Mutating a nanobody against a PaaI family thioesterase

A glutamine, with a side chain that can both give and accept hydrogen bonds, lies in a loop between a helix and a strand of our target, a PaaI family thioesterase from Bacillaceae. The starting nanobody meets this loop and the surface around it. All the structures and changes in binding that follow come from computation, with no measurement behind them.

Target sequence: MGYSKKELLEKYTTFIQNATGEELEVLEHMLHGWEGKRTNQYGSYIGSWLQADRQWVDDQTYEVIIPLNKTFENPLEIVHGGVTATLLDTAMGGLANESAPDGHASVTMEMKINYLKPGKGSFLRSESIMLSKSRRTIVTEGKVYNDKDILIAHATATFYIIPIS

Starting nanobody: QVQLVESGGGLVQAGGSLRLSCAASGRTDSIAGMGWFRQAPGKERDIVAAINAETDVTYYADSVKGRFTISRDNAKNTVYLQMNSLKPEDTAVYYCNASVERKGGITVINSWGQGTQVTVSS

A model of the two together, with the target as the first chain:
Amino acid sequence: MGYSKKELLEKYTTFIQNATGEELEVLEHMLHGWEGKRTNQYGSYIGSWLQADRQWVDDQTYEVIIPLNKTFENPLEIVHGGVTATLLDTAMGGLANESAPDGHASVTMEMKINYLKPGKGSFLRSESIMLSKSRRTIVTEGKVYNDKDILIAHATATFYIIPIS
Amino acid sequence: QVQLVESGGGLVQAGGSLRLSCAASGRTDSIAGMGWFRQAPGKERDIVAAINAETDVTYYADSVKGRFTISRDNAKNTVYLQMNSLKPEDTAVYYCNASVERKGGITVINSWGQGTQVTVSS
């Protein structure tokens, strides 16, 4: 299904005119992410939704930070476990991609997550390290902290190495 | 790796202008986007302006639209922020950011500069 530009503008106008404060906050988050995608601050639409900041903090540790917002919350107003899983897959997967040989990348084979505490605060920060690298697989460990450095989740994952070009 | 070095900050009177520069070095051919962020004391780091390195499409925060202009010099791998009509609330540390593509665009990694102070006095 595809709305024309005019039809979409009309739909958004009506939505905004009747919107609650919470709905406007959600829309603002999404629009900010889409503008970031447009300017290549984010490489994908899932990345623009997360608003992920990704970097190496030392030779071994890959970090991904996401600001928290209402689109990440479950009905209890804590971070949905699926969002924490997406952060962990993004972080461990990014590390695995960087660790793969030139001309190769990695895909997730499995991931196991222990959810230790509720995700709350202004952001979540993940740290990932490589545990093992073989010819065809990379095994990683990931940890997620809240903005008070409380460990809220721990994971391991295995990635399969694939050619990309 | 991409290293970013900001320059051009300083003390300026309200209504004045400054031009910030951010020079990128290293593997600059992999830069997909660049931007300026700022952090005032006690606040989170907020986006100010950004530019798509492939299309030159720009973004500006509402608080700076019409006053600030982001631009690039591709030959020098440098991004600029022209800041006009400065206000005391523009006082912050300004950080340059680059979004660096890896593995043919499958992964994006951020690179940050160390920041340059801008102080706007009344």
């Amino acid at each position: 299904m595809g709305y024309s530009k005019k039809e979409l503008l009309e739909k958004y106008t009506t939505f905004i005119q009747n919107a609650t404060g919470e709905e406007l906050e959600v829309l603002e988050h999404m629009l900010h992410g889409w503008e970031g995608k447009r300017t290549n601050q984010y490489g994908s639409y899932i990345g623009s939704w997360l608003q992920a900041d990704r970097q190496w903090v030392d030779d071994q540790t890959y970090e991904v930070i996401i600001p928290l917002n209402k689109t990440f919350e479950n009905p209890l107003e804590i971070v949905h476990g699926g969002v924490t899983a997406t952060l962990l897959d993004t972080a461990m997967g990014g590390l695995a991609n960087e660790s793969a040989p030139d001309g190769h990348a990695s895909v997730t084979m499995e991931m196991k997550i222990n959810y230790l505490k509720p995700g709350k605060g202004s952001f979540l920060r993940s740290e990932s390290i490589m545990l093992s690298k073989s010819r065809r697989t990379i095994v990683t460990e990931g940890k997620v902290y809240n903005d008070k450095d409380i460990l809220i989740a721990h994971a391991t994952a295995t990635f399969y190495i694939i050619p990309i070009s | 790796q991409v290293q970013l070095v900001e320059s051009g900050g300083g003390l300026v009177q309200a209504g004045g202008s400054l031009r910030l520069s951010c020079a990128a070095s290293g593997r600059t051919d992999s830069i997909a986007g660049m931007g300026w962020f700022r952090q005032a004391p006690g606040k989170e780091r907020d986006i100010v302006a950004a530019i798509n390195a492939e299309t030159d499409v720009t973004y500006y925060a509402d608080s700076v639209k019409g006053r600030f202009t982001i631009s690039r010099d591709n030959a020098k791998n440098t991004v600029y922020l022209q800041m006009n009509s400065l206000k005391p609330e523009d006082t912050a540390v300004y950080y340059c950011n680059a979004s660096v593509e890896r593995k043919g665009g499958i992964t994006v990694i951020n690179s940050w500069g160390q920041g340059t102070q801008v102080t706007v006095s009344s």

Numbering is sequential along each chain, with no antibody scheme applied, which makes that glutamine the target's Gln41. Every mutation is in the binder, and each step is compared with the best design so far.

1. What does p.Asn52Tyr/p.Tyr59Leu do in CDR2? Prediction: binding is far weaker, and the starting design stays. The binder's Asn52 originally touches the target's Thr39 and hydrogen-bonds to its Asn40 and Arg38 backbone, while the binder's Tyr59 rests against the target's Glu35. The variant cannot be placed reliably, so its contacts are unknown. A ring may be too large for position 52, but either mutation could be responsible.

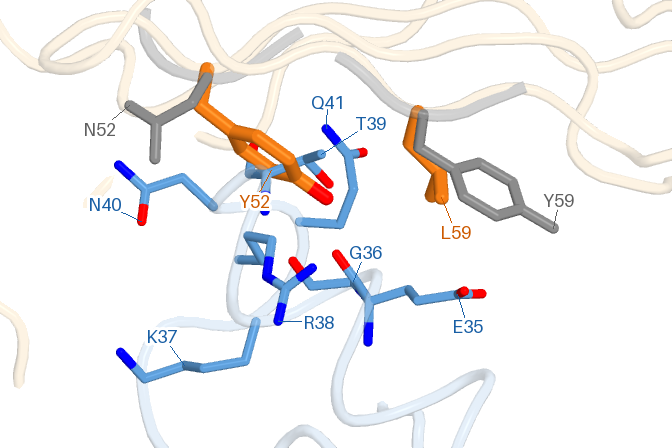
The p.Asn52Tyr/p.Tyr59Leu variant is laid onto the earlier pose near target Glu35, Arg38, Thr39 and Asn40, with old side chains gray, new ones orange and target residues blue. Here and below, any dashes link polar atoms that lie close in one sampled model; a bond that most other predictions lack is treated as absent in the text.

2. How does p.Ala50Gly/p.Glu54Gln fare, also in CDR2? Prediction: weaker binding, so neither mutation is kept. The binder's Ala50 fits against the target's Thr39 and Gln41, whereas glycine only grazes Thr39. Gln54 retains the hydrogen bond that Glu54 makes to the target's Asn40. Farther off, the binder's Lys103 loses three bonds to the target backbone. The missing methyl group is a plausible cause, though it is not tested alone.

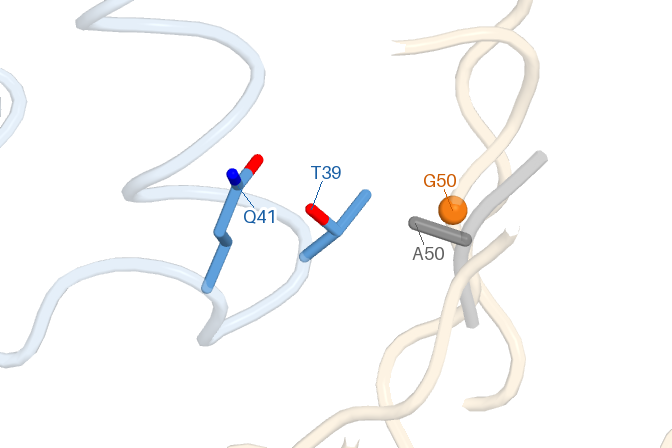
The p.Ala50Gly mutation is shown beside target Thr39 and Gln41.

3. And what of p.Ala50Asp by itself? Prediction: binding weakens, and alanine stays. Aspartate still touches the target's Thr39 and adds a hydrogen bond to it, but gives up contact with Gln41. The binder's Trp112 also gains a bond to the target's Gln55. Stripping water from a carboxylate may cost more than these bonds repay.

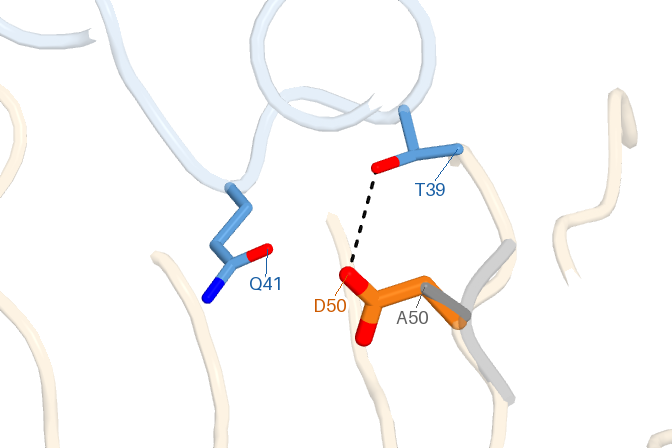
Target Thr39 and Gln41 are drawn with p.Ala50Asp.

4. Moving to CDR3, what follows from p.Thr107Tyr/p.Asn110Arg? Prediction: binding is stronger, and both mutations are carried forward. Thr107 scarcely reaches the target, while tyrosine lies against the target's Asn97 and Glu98 and hydrogen-bonds to the latter. Arg110 preserves asparagine's backbone pairing with the target's Arg54, adds a salt bridge to Asp53, and bonds to both backbone and side chain of Gln41. The binder's Trp112 trades the target's Asp53 for Gln55, and its own Asn97 gains a bond to Gln41. Both longer side chains find polar partners, so the credit cannot be divided.

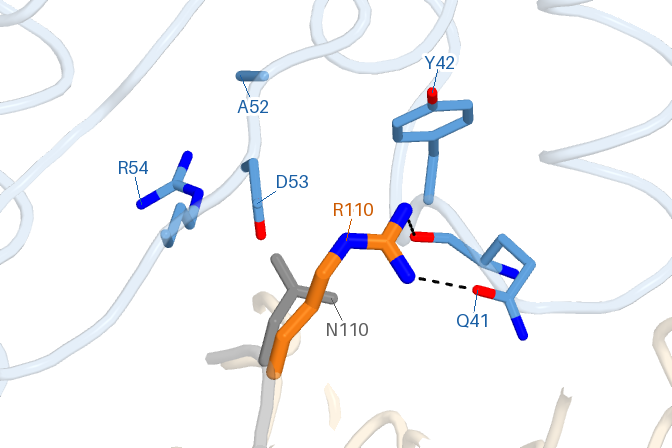
The p.Asn110Arg mutation appears among target Gln41, Asp53 and Arg54.

5. What happens with p.Ser99Arg/p.Ile109Trp in the same loop? Prediction: binding is much weaker, and the pair is dropped. Beforehand, the binder's Ser99 hydrogen-bonds to the backbone of the target's Asn40, and its Ile109 nestles against the target's Tyr62 and Glu98. Afterwards there is no trustworthy pose to inspect. Both replacements are bulkier, so crowding at either position is a reasonable guess.

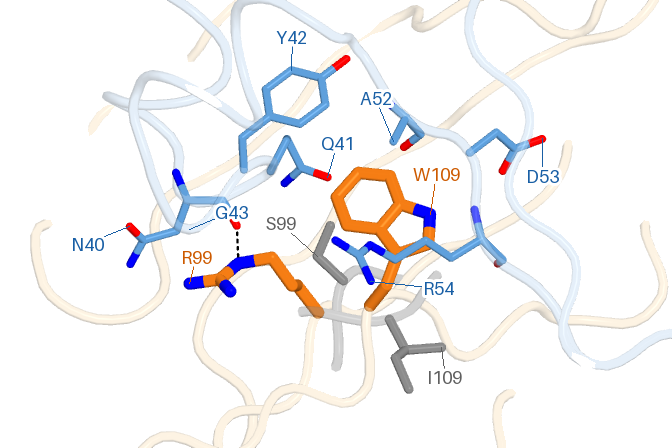
The p.Ser99Arg/p.Ile109Trp pair is shown with target Asn40, Gln41, Asp53 and Arg54.

6. Does p.Ala32Val in CDR1 make a difference? Prediction: binding is essentially unchanged, and alanine remains for now. Both residues touch the target's Asn40 and hydrogen-bond to it through their backbone, an interaction that needs no particular side chain. The binder's Glu54 regains its bond to Asn40 without evident benefit.

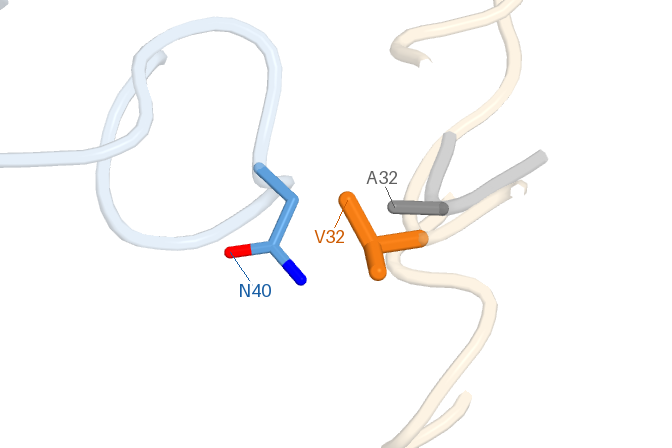
The p.Ala32Val mutation is drawn next to target Asn40.

7. Where does p.Arg110Tyr take the design? Prediction: toward weaker binding, so arginine stays. Tyrosine keeps the bonds to the target's Gln41 and Arg54 backbones, but offers Asp53 a neutral hydrogen bond in place of a salt bridge. The side chain of Gln41 loses its bonds to both this residue and the binder's Asn97. This single mutation suggests that a flexible, positively charged side chain suits the spot.

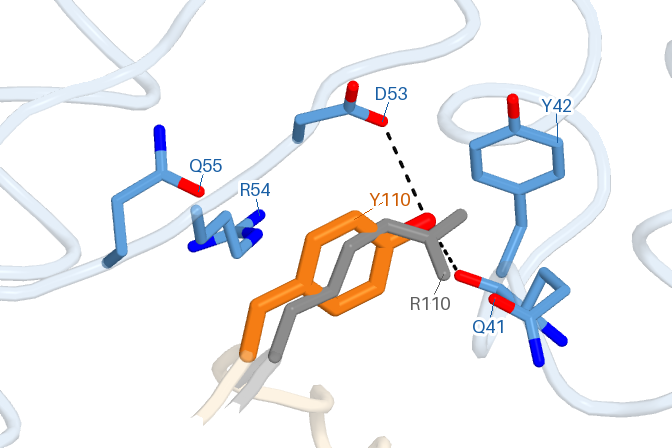
Target Gln41, Asp53 and Arg54 surround p.Arg110Tyr.

8. What is the effect of p.Asn52Gln, which adds one methylene group? Prediction: binding becomes far weaker, and asparagine is retained. Glutamine still touches the target's Thr39 and bonds to the Arg38 backbone, but misses Asn40. Nearby, the binder's Ala50 comes away from Thr39 and Gln41, and its Val57 from Arg38. With the amide chemistry unchanged, the likely problem is length, which may ease CDR2 off the target.

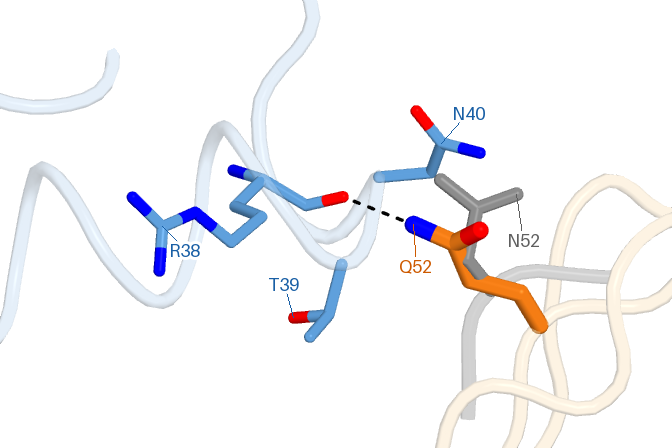
The p.Asn52Gln mutation is shown with target Arg38, Thr39 and Asn40.

9. How about p.Ile106Leu, an exchange of isomers in CDR3? Prediction: stronger binding, making this the best design so far. Isoleucine leans on the target's Ile164, while leucine only brushes Ala105 and Ile164. The contacts do not explain the gain. Leucine, unbranched at its beta carbon, might let the loop settle more comfortably, but that is conjecture.

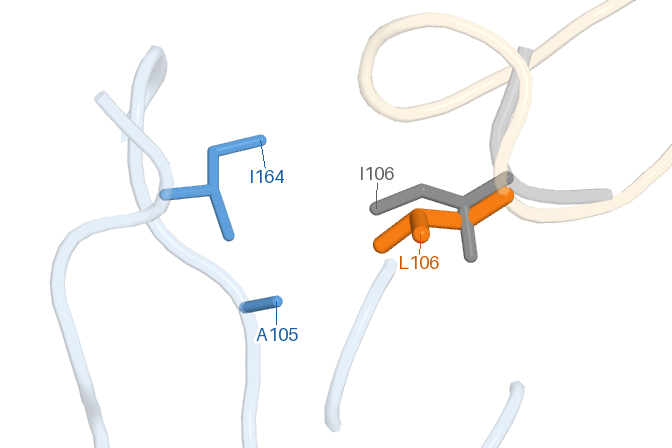
Target Ala105 and Ile164 are drawn beside p.Ile106Leu.

10. Back in CDR2, what comes of p.Asn52Thr/p.Tyr59Ile? Prediction: binding is weaker by a wide margin, and both are discarded. Thr52 touches the target's Thr39 but lacks asparagine's bond to the Arg38 backbone, and Ile59 meets Thr39 where tyrosine met Glu35. The binder's Ala50 again loses both its partners, and its Asn97 lets go of the target's Gln41. Threonine may be too short to stand in for asparagine, although isoleucine could share the blame.

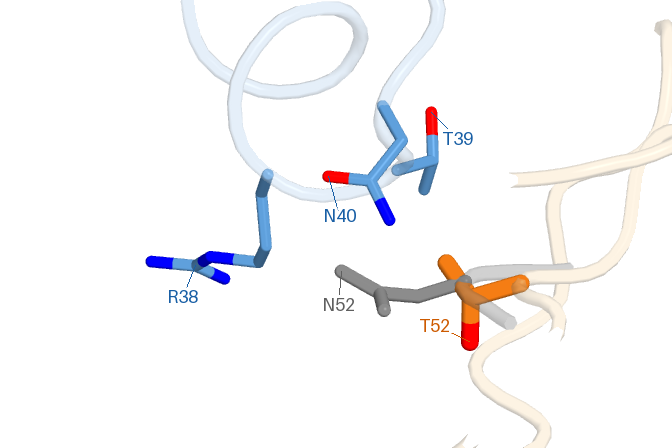
The p.Asn52Thr mutation is seen against target Arg38, Thr39 and Asn40.

11. What do we get from p.Ala32Val/p.Arg102Gly/p.Arg110Lys? Prediction: binding strengthens, and all three are adopted. Val32 holds the target's Asn40 as alanine does. Gly102 surrenders arginine's salt bridge to the target's Glu98, while Lys110 preserves the one to Asp53 and the bonds to Gln41 and Arg54. The binder's framework Phe37 now touches Gln41, its Glu54 bonds to Asn40, and its Lys103 gains a backbone bond to the target's Asn97. Valine alone was neutral in step 6, which points toward CDR3, where glycine may free the loop or lysine may fit better.

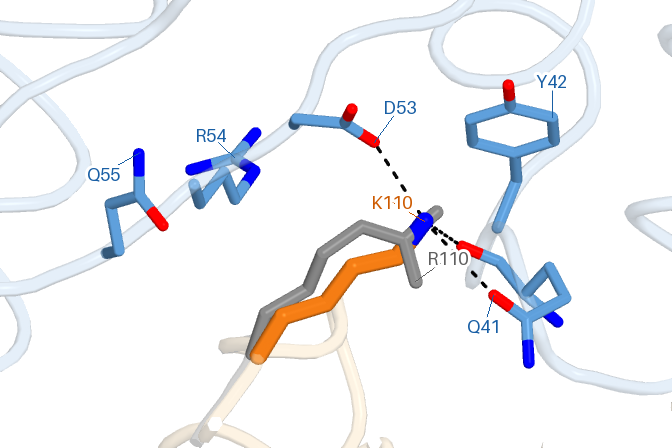
The p.Arg110Lys mutation is shown among target Gln41, Asp53 and Arg54.

12. What does p.Ala50Ser/p.Tyr59Phe/p.Ile109Tyr bring? Prediction: binding is weaker, and none is kept. Ser50 exchanges alanine's nonpolar contact with the target's Thr39 for a hydrogen bond, and Phe59 still meets Glu35. Tyr109 keeps isoleucine's contacts with the target's Arg54, Tyr62 and Glu98 and adds a bond to the Gly94 backbone. However, the binder's Lys103 leaves the backbone of the target's Asn97, Pro101 and His104 for Glu98 and Asp102. That rearrangement may outweigh the new bonds, though no one mutation is isolated.

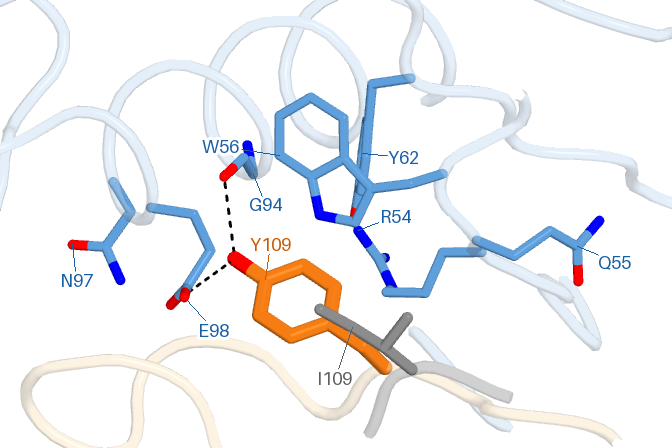
The p.Ile109Tyr mutation appears with target Arg54, Tyr62, Gly94 and Glu98.

13. How does the interface respond to p.Gly33Asp/p.Ser99Arg, in CDR1 and CDR3? Prediction: with far weaker binding, so the design from step 11 stands. The binder's Gly33 skims the target's Thr39 and Asn40, and its Ser99 bonds to the Asn40 backbone. Neither replacement makes a lasting contact, and the pose shifts: the binder's Val32 leaves Asn40, while its Gln1 and Arg27 find the target's Trp56 and Glu98, respectively. Arg99 features in step 5 too, which hints at limited room there, but it is never tried alone.

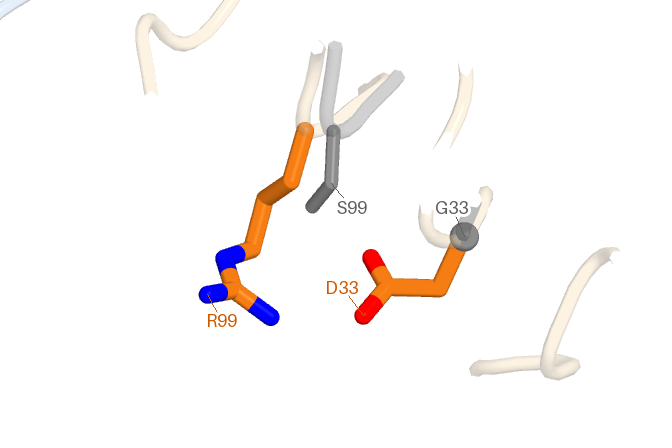
The p.Gly33Asp/p.Ser99Arg pair is shown with the old binder laid onto the new pose and no target residue near enough to draw.

14. What is the result of p.Tyr59Ile/p.Asn97Gly? Prediction: binding weakens, and the pair is set aside. Ile59 keeps contact with the target's Glu35 and also reaches Thr39. Glycine at the binder's CDR3 position 97 cannot make asparagine's hydrogen bond to the target's Gln41. The binder's Phe37, Ala50 and Lys110 also lose close contact with Gln41, Thr39 and Asp53, respectively. Loosening around Gln41 is a plausible cause, though isoleucine is not cleared.

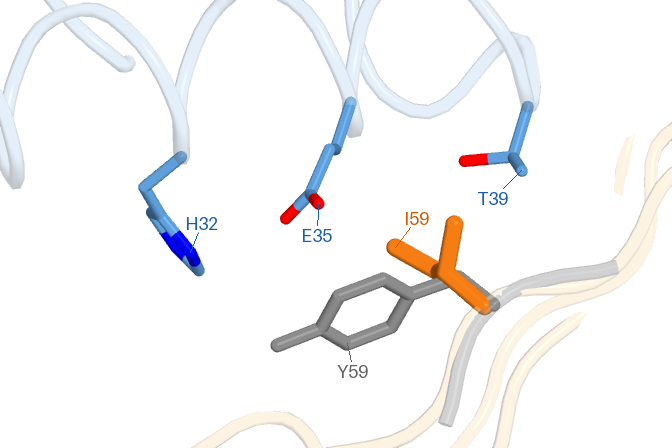
Target His32, Glu35 and Thr39 are drawn around p.Tyr59Ile.

15. What does p.Ile109Met do on its own? Prediction: weaker binding, so isoleucine stays. Methionine still touches the target's Arg54 and Tyr62, but leaves Glu98 and stretches toward Gln55 and Trp56. As in step 12, the binder's Lys103 swaps backbone bonds to the target's Asn97 and Pro101 for Glu98 and Asp102. Compact, branched isoleucine may help hold CDR3 in the shape that seats this lysine.

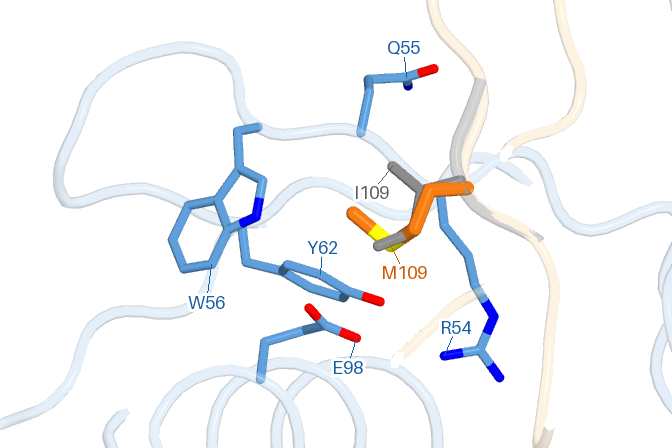
The p.Ile109Met mutation is shown with target Arg54, Gln55, Trp56, Tyr62 and Glu98.

The best design overall comes from step 11 and carries p.Ala32Val/p.Arg102Gly/p.Ile106Leu/p.Thr107Tyr/p.Asn110Lys. Its predicted binding is far stronger than that of the starting design, and its interface is modelled with confidence.

Final nanobody: QVQLVESGGGLVQAGGSLRLSCAASGRTDSIVGMGWFRQAPGKERDIVAAINAETDVTYYADSVKGRFTISRDNAKNTVYLQMNSLKPEDTAVYYCNASVEGKGGLYVIKSWGQGTQVTVSS

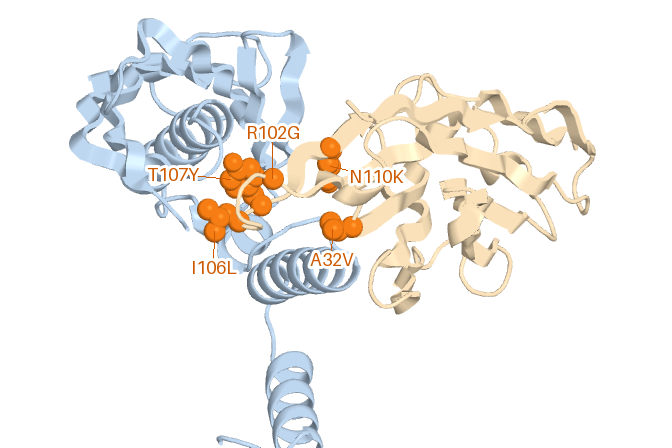
The whole final complex has the target in pale blue, the binder in pale orange and the side chains that differ from the start as orange spheres.

So what does this target want? Along its Arg38 to Gln41 stretch, the predictions favor small, closely fitting binder residues: alanine at 50 and, above all, asparagine at 52. The binder's Asn97 and Ser99 supply short hydrogen-bonding side chains, and Tyr59 covers the target's Glu35, though these three are only ever replaced alongside other mutations. Position 32 accepts alanine or valine.

In CDR3, the predictions favor lysine or arginine at 110, between the target's Asp53 and Gln41, and isoleucine at 109 against its Tyr62 and Glu98. They also favor leucine at 106, and designs in which Tyr107 reaches the target's Glu98 and Lys103 grips the backbone from its Asn97 to His104. The salt bridge from binder position 102 appears dispensable. They weigh against replacing Asn52, putting an acid at 50, removing the charge at 110 or lengthening 109, and, less certainly, against bulk at 33 or 99.